The binder covered a largely helical surface of a HEPN domain-containing protein, where a nonpolar patch of phenylalanine, alanines and leucines lay among mostly acidic side chains.

Target sequence: MASQRTCDAVIIAGRMSKANEFFDAAGHLGDEMPNAAGDLYVDAGVAASDVICCLRLGVHSNTGNHAEAAALLKRADSGSERHLNTLLNLKNKAAYTHQHLTSAELKRMTRAAQHLVEAARLALASRG

Starting minibinder, 63 residues: MRLVRALKARVDYMLEFAGIDPNSDLYRHLKLAQALQEIAIRKGDEETISVAERFTIMVLRDS

The predicted pose of the binder on its target:
Amino acid sequence: MASQRTCDAVIIAGRMSKANEFFDAAGHLGDEMPNAAGDLYVDAGVAASDVICCLRLGVHSNTGNHAEAAALLKRADSGSERHLNTLLNLKNKAAYTHQHLTSAELKRMTRAAQHLVEAARLALASRG
Amino acid sequence: MRLVRALKARVDYMLEFAGIDPNSDLYRHLKLAQALQEIAIRKGDEETISVAERFTIMVLRDS
Repeated sequence: MASQRTCDAVIIAGRMSKANEFFDAAGHLGDEMPNAAGDLYVDAGVAASDVICCLRLGVHSNTGNHAEAAALLKRADSGSERHLNTLLNLKNKAAYTHQHLTSAELKRMTRAAQHLVEAARLALASRG
Repeated sequence: MRLVRALKARVDYMLEFAGIDPNSDLYRHLKLAQALQEIAIRKGDEETISVAERFTIMVLRDS
């Protein structure tokens, strides 16, 4: 039906919790398992993007279509979109080439995911 | 340490025997939980164990 879903407080809290847990887990995989860590940084960023979109627009993307998720985030918080694109582009590179993310690439993913998780956390706190 | 080992046994069992679609998010998250559990058991520190346990519980709860 629609590529978007409406939000309630339970959905927002659940997505925020997932964003925090995915980010924390990614940090503990670290350089030892860089592609696994990157995978979780993407999961964290997507969950954080859902929070931002819920709070700013009242909806979030309900598809796995990354372009649709990034476009929705741009509408919700234009400063955040590039960080989601960074995560998605580096994940696609690693998956497509079957190569490990470099330490520099993983640091870029960490910072992009950190921005998104922090932006979501701040948006949630400004509602309270 | 006992909880993370029990969770690992559960995850290992599911990955081997539950017929989970290898293209699913559940399969992907179980493999990530397995990796995190292996790191936690090797390092043995409380924070890494806690992260592995919480992540695994989240994955199993959502499945």

All structures and binding effects here were computed rather than measured, and may be mistaken. The binder met the target with its second and third helices, and every change refers to a binder residue.

The first round predicted that p.Phe55Ile may render the binder less potent than the starting design. Isoleucine in helix 3 still touched target Phe22 and Ala25 and added Glu21, but no longer reached Leu40, suggesting that the ring's reach mattered.

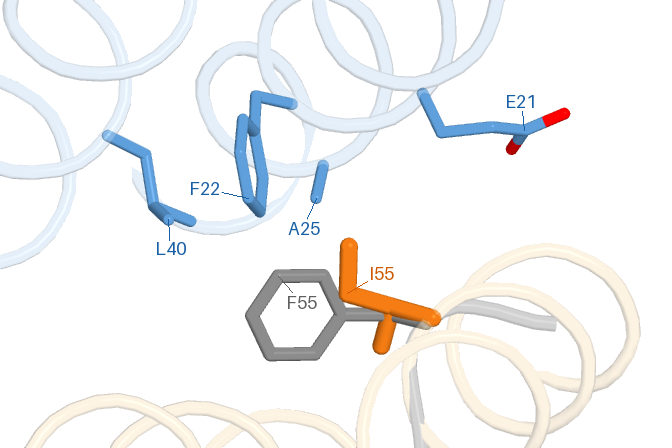
Close-up of p.Phe55Ile (old side chain gray, new orange) with target Glu21, Phe22, Ala25 and Leu40 (blue). Each close-up shows one of several predicted models, with close polar atoms joined by dashes; the text counts only contacts that most of the models share.

Binding was next examined for p.Val11Ala, and the prediction was a gain, making this variant the current lead. Neither side chain at this helix 1 position made lasting contact with the target, so the contacts did not explain the result.

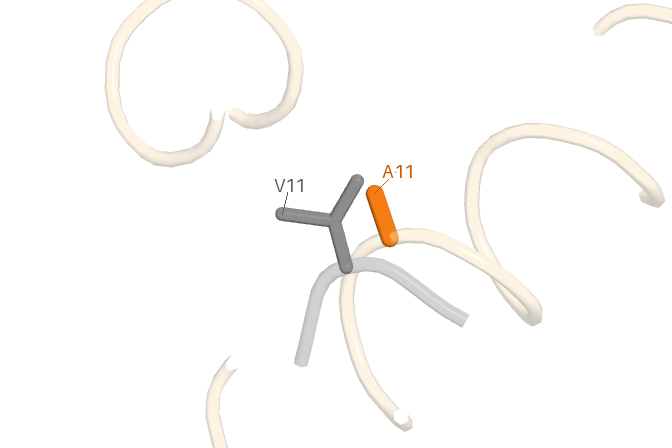
The p.Val11Ala site, with no target residue close enough to draw.

In terms of predicted binding, p.Leu36Lys was a large step backward from the current lead. Leucine in helix 2 had rested against target Ala25, His28 and Leu29, and the variant could not be placed reliably. Burying a charge there was probably costly.

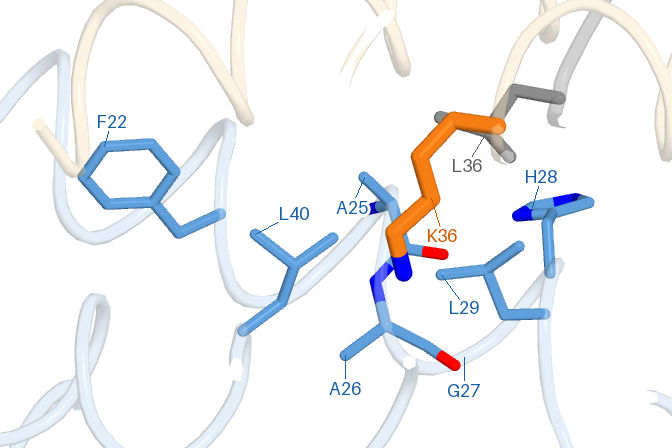
Overlay of p.Leu36Lys on the earlier pose, with target Ala25, His28 and Leu29.

Following p.Ile39His+p.Thr48Gln, the complex showed impaired predicted binding. Binder His39 kept isoleucine's contacts with target Leu29 and Glu32 and hydrogen-bonded to the latter, but binder Gln48 only grazed target His28, where threonine had packed. Binder Leu36, Arg54 and Phe55 also lost some packing. Neither change could be blamed alone.

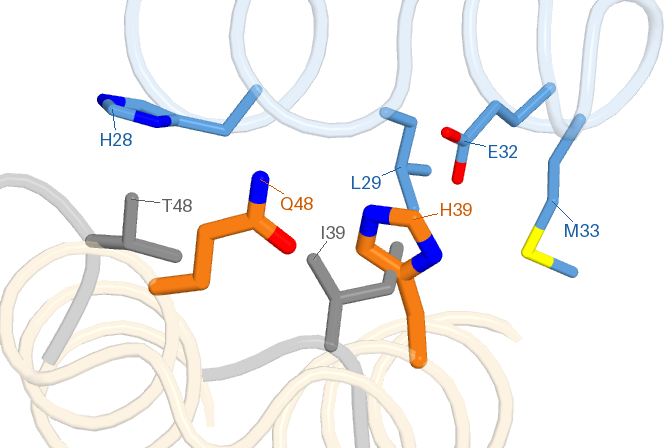
Close-up of p.Ile39His+p.Thr48Gln with target His28, Leu29, Glu32 and Met33.

The fifth round predicted that p.Arg28Tyr may make the binder more potent, and the change was kept. Arginine in helix 2 had formed a salt bridge with target Asp43 but sat near the positive target Lys91. Tyrosine instead packed against and hydrogen-bonded to target Asp39, perhaps also relieving that repulsion.

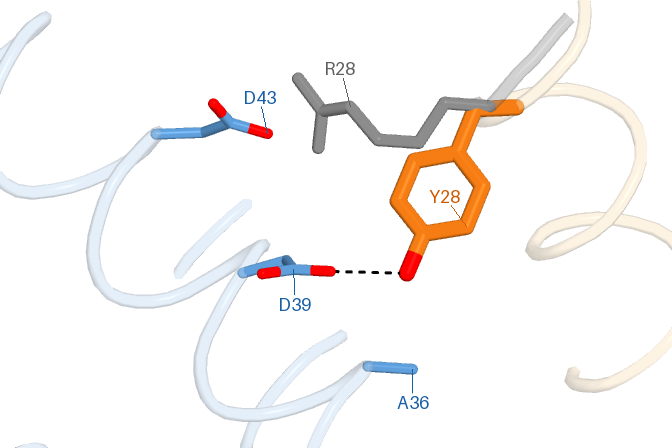
Close-up of p.Arg28Tyr with target Ala36, Asp39 and Asp43.

Binding was modelled for p.His29Trp+p.Phe55Lys, and the result was a large loss relative to the current lead. Histidine had touched target Phe22 and hydrogen-bonded to Asp43, while phenylalanine had covered the nonpolar patch. No dependable pose emerged; added bulk, buried charge or both may have been responsible.

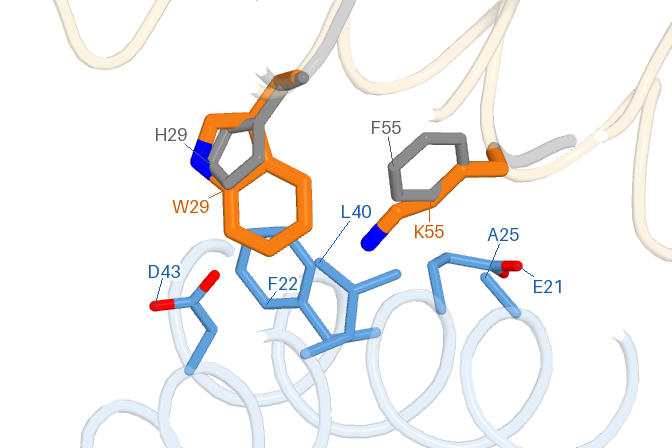
Overlay of p.His29Trp+p.Phe55Lys on the earlier pose, with target Phe22, Ala25, Leu40 and Asp43.

For expected binding, p.Leu32Val+p.Met58Asn was a major step backward. The shorter valine retained target Leu40 but lost Ala36. Asparagine traded methionine's packing against target Lys18, Glu21 and Phe22 for a hydrogen bond to Ser17, and binder Asp62 lost its salt bridge to target Lys18. Reduced nonpolar coverage at either site was a plausible cause.

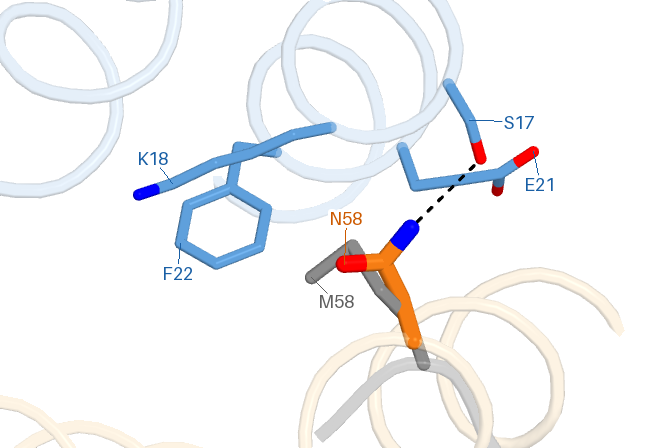
Close-up of p.Met58Asn with target Ser17, Lys18, Glu21 and Phe22.

After p.His29Phe+p.Arg42Leu, the complex showed severely impaired computed binding. Phenylalanine could not supply histidine's hydrogen bond to target Asp43, nor leucine arginine's salt bridge to target Glu32. The variant's placement was uncertain, and the effects could not be separated.

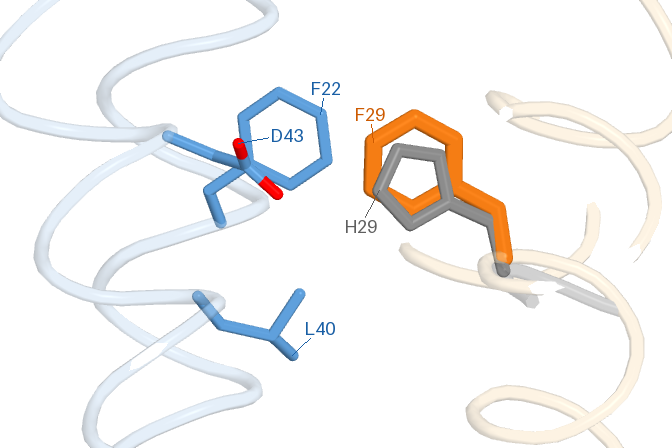
Overlay of p.His29Phe on the earlier pose, with target Phe22, Leu40 and Asp43.

The ninth round predicted that p.Leu32His may leave the binder far less potent than the current lead. Histidine preserved leucine's packing against target Ala36 and Leu40 and added a hydrogen bond to Asp39, while binder Thr48 lost one to target His28. The contacts offered no clear explanation, though histidine may have competed with binder Tyr28 for target Asp39.

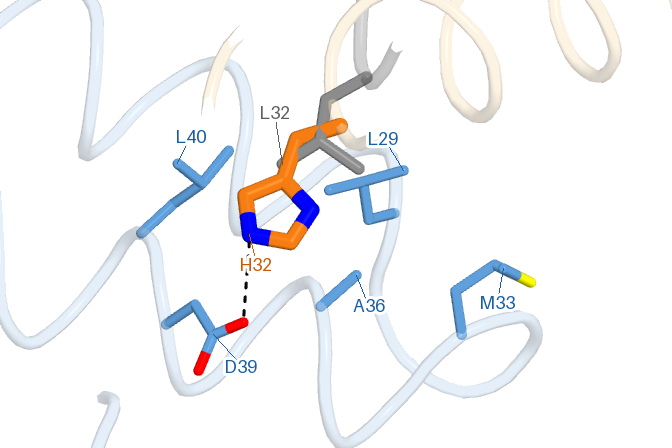
Close-up of p.Leu32His with target Ala36, Asp39 and Leu40.

When binding was examined for p.Tyr28His+p.Arg54Lys, the prediction was a heavy loss. Histidine maintained tyrosine's contacts with target Asp39, whereas lysine gave up arginine's salt bridges to target Glu21 and Asp24 and scarcely reached Glu21. That pointed toward position 54, although neither change was tested alone.

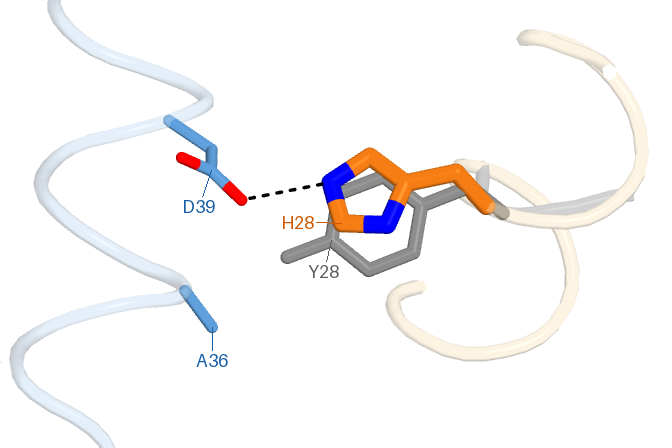
Close-up of p.Tyr28His with target Ala36 and Asp39.

In terms of modelled binding, p.Thr48Asn was a large setback. Both side chains hydrogen-bonded to target His28, so the contacts left this unexplained. Threonine's branched shape may have fitted this part of helix 3 better.

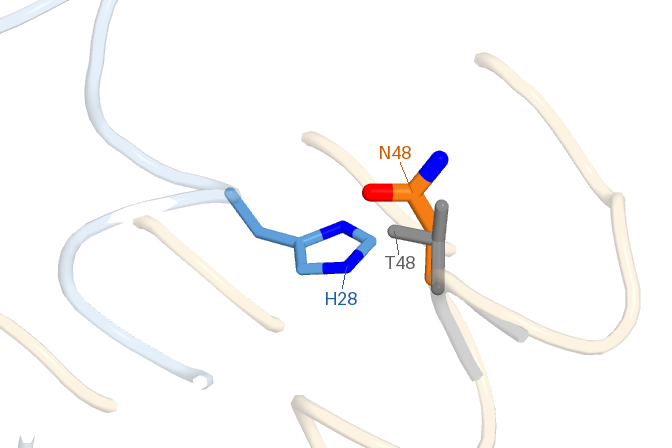
Close-up of p.Thr48Asn with target His28.

Following p.Thr48Tyr, predicted binding was greatly impaired. Threonine had hydrogen-bonded to target His28, and no trustworthy arrangement was found with tyrosine. The ring was possibly too large for the space.

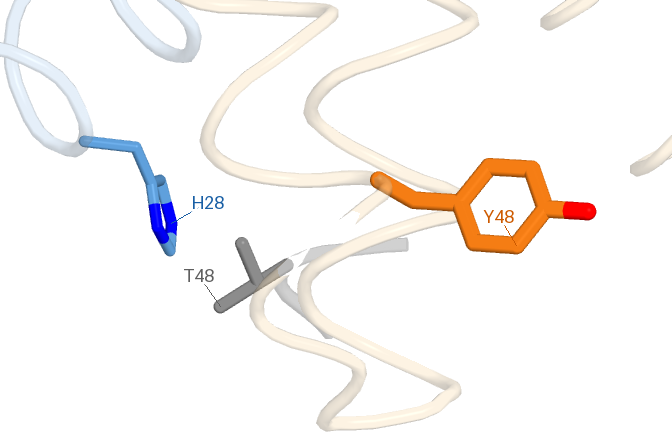
Overlay of p.Thr48Tyr on the earlier pose, with target His28.

The thirteenth round predicted that p.Tyr28Arg+p.Leu32His may render the binder more potent, and both changes entered the current lead. The restored arginine formed salt bridges with target Asp39 and Asp43, while histidine hydrogen-bonded to Asp39 and still covered Ala36 and Leu40. The same histidine had fared badly beside binder Tyr28, so the positions appeared coupled, with arginine perhaps sharing the aspartate more readily.

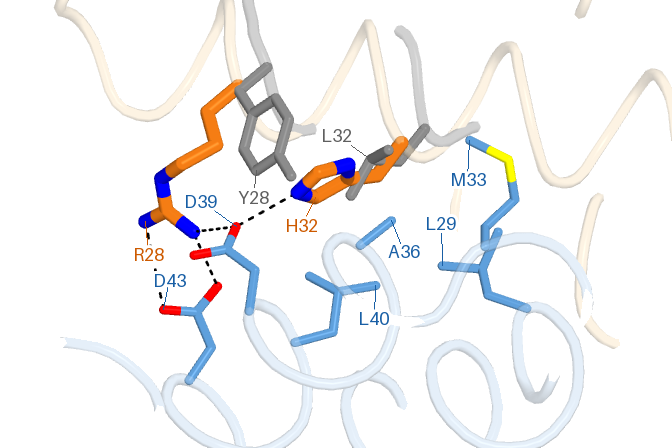
Close-up of p.Tyr28Arg+p.Leu32His with target Ala36, Asp39, Leu40 and Asp43.

Binding was computed for p.His32Tyr, and the result was approximate parity with the current lead, so histidine stayed. Tyrosine reproduced the packing against target Ala36, Asp39 and Leu40 and the hydrogen bond to Asp39, suggesting that either polar ring could serve.

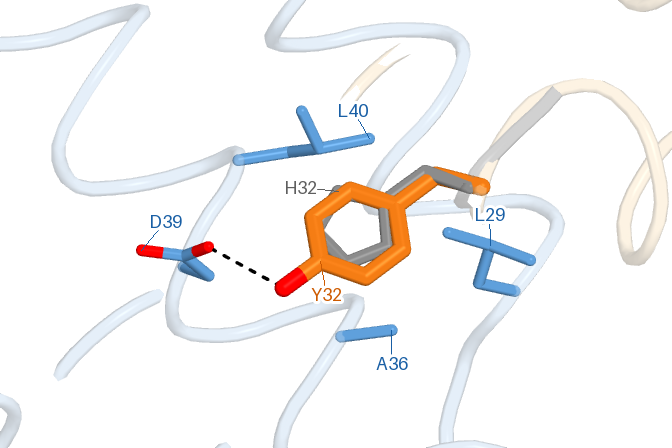
Close-up of p.His32Tyr with target Ala36, Asp39 and Leu40.

For predicted binding, p.His32Val was a long step backward. Valine touched only target Leu40, and target Asp39 lost both its hydrogen bond from histidine and its salt bridge with binder Arg28. Valine seemed too short here, consistent with the seventh round.

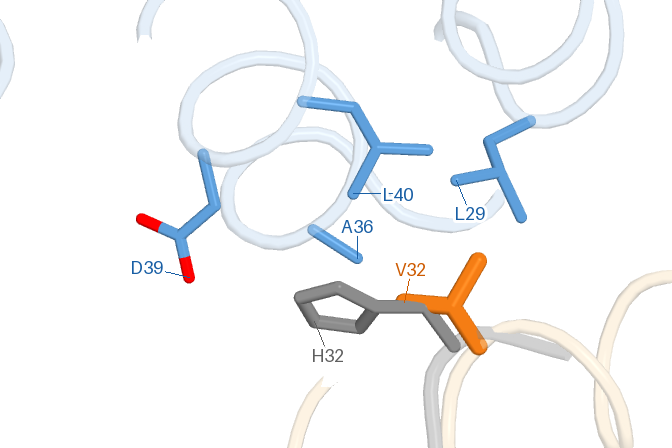
Close-up of p.His32Val with target Ala36, Asp39 and Leu40.

After p.Val51Ala, the complex showed essentially unchanged modelled binding, and valine was retained. Alanine kept contact with target His28 but not Asp24 or Ala25, and binder Glu47 lost its contact with target His28. That packing apparently contributed little.

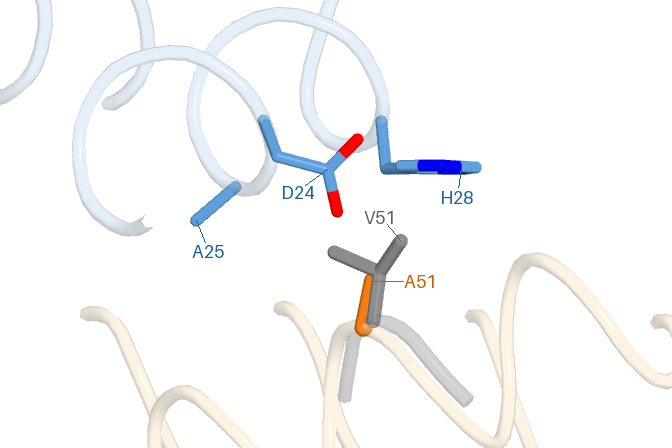
Close-up of p.Val51Ala with target Asp24, Ala25 and His28.

The seventeenth round predicted that p.Arg42Pro may make the binder less potent than the current lead. Target Glu32 lost both its salt bridge with arginine and its packing against binder Ile39. Proline, lacking a backbone amide hydrogen, may also have disturbed helix 2.

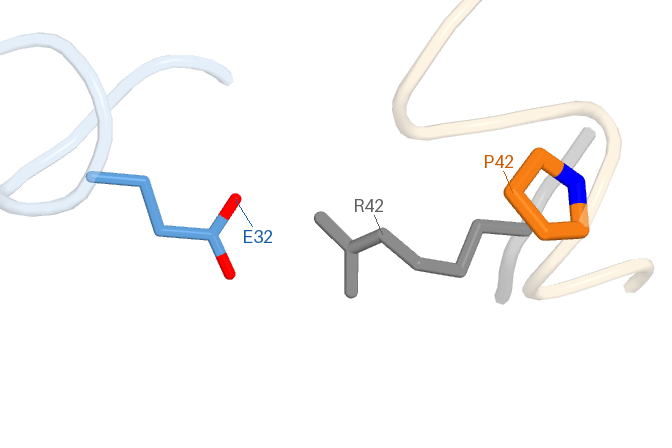
Close-up of p.Arg42Pro with target Glu32.

The best design came from the thirteenth round and, with binder Arg28 restored, differed from the start only by p.Val11Ala+p.Leu32His. It was predicted to bind far better than the starting design, with a confidently modelled interface.

Final sequence: MRLVRALKARADYMLEFAGIDPNSDLYRHLKHAQALQEIAIRKGDEETISVAERFTIMVLRDS

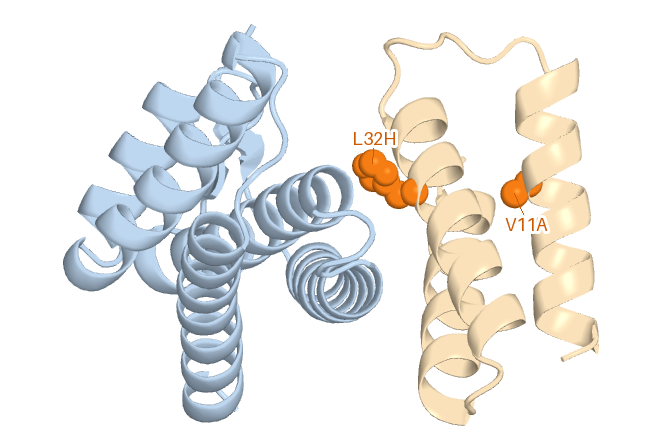
The final complex, with the target pale blue, the binder pale orange and the changed side chains as orange spheres.

Overall, the predictions favored a nonpolar center with partners for the surrounding acids. Binder Leu36 and Phe55, and probably Met58, supplied the large hydrophobic side chains for target Phe22, Ala25, Leu29 and Leu40. Target Asp39 and Asp43 were best served by binder Arg28 together with a hydrogen-bonding ring, histidine or tyrosine, at position 32. The models also preferred binder Arg42 opposite target Glu32, compact Thr48 opposite target His28, and Ala11 away from the interface, while position 51 tolerated alanine. Binder His29 and Arg54 looked worth preserving for their polar contacts, though they were changed only alongside other residues. The predictions disfavored charge in the nonpolar center, isoleucine at binder position 55, valine at 32, larger side chains at 48, proline at 42, and the pairing of binder Tyr28 with His32.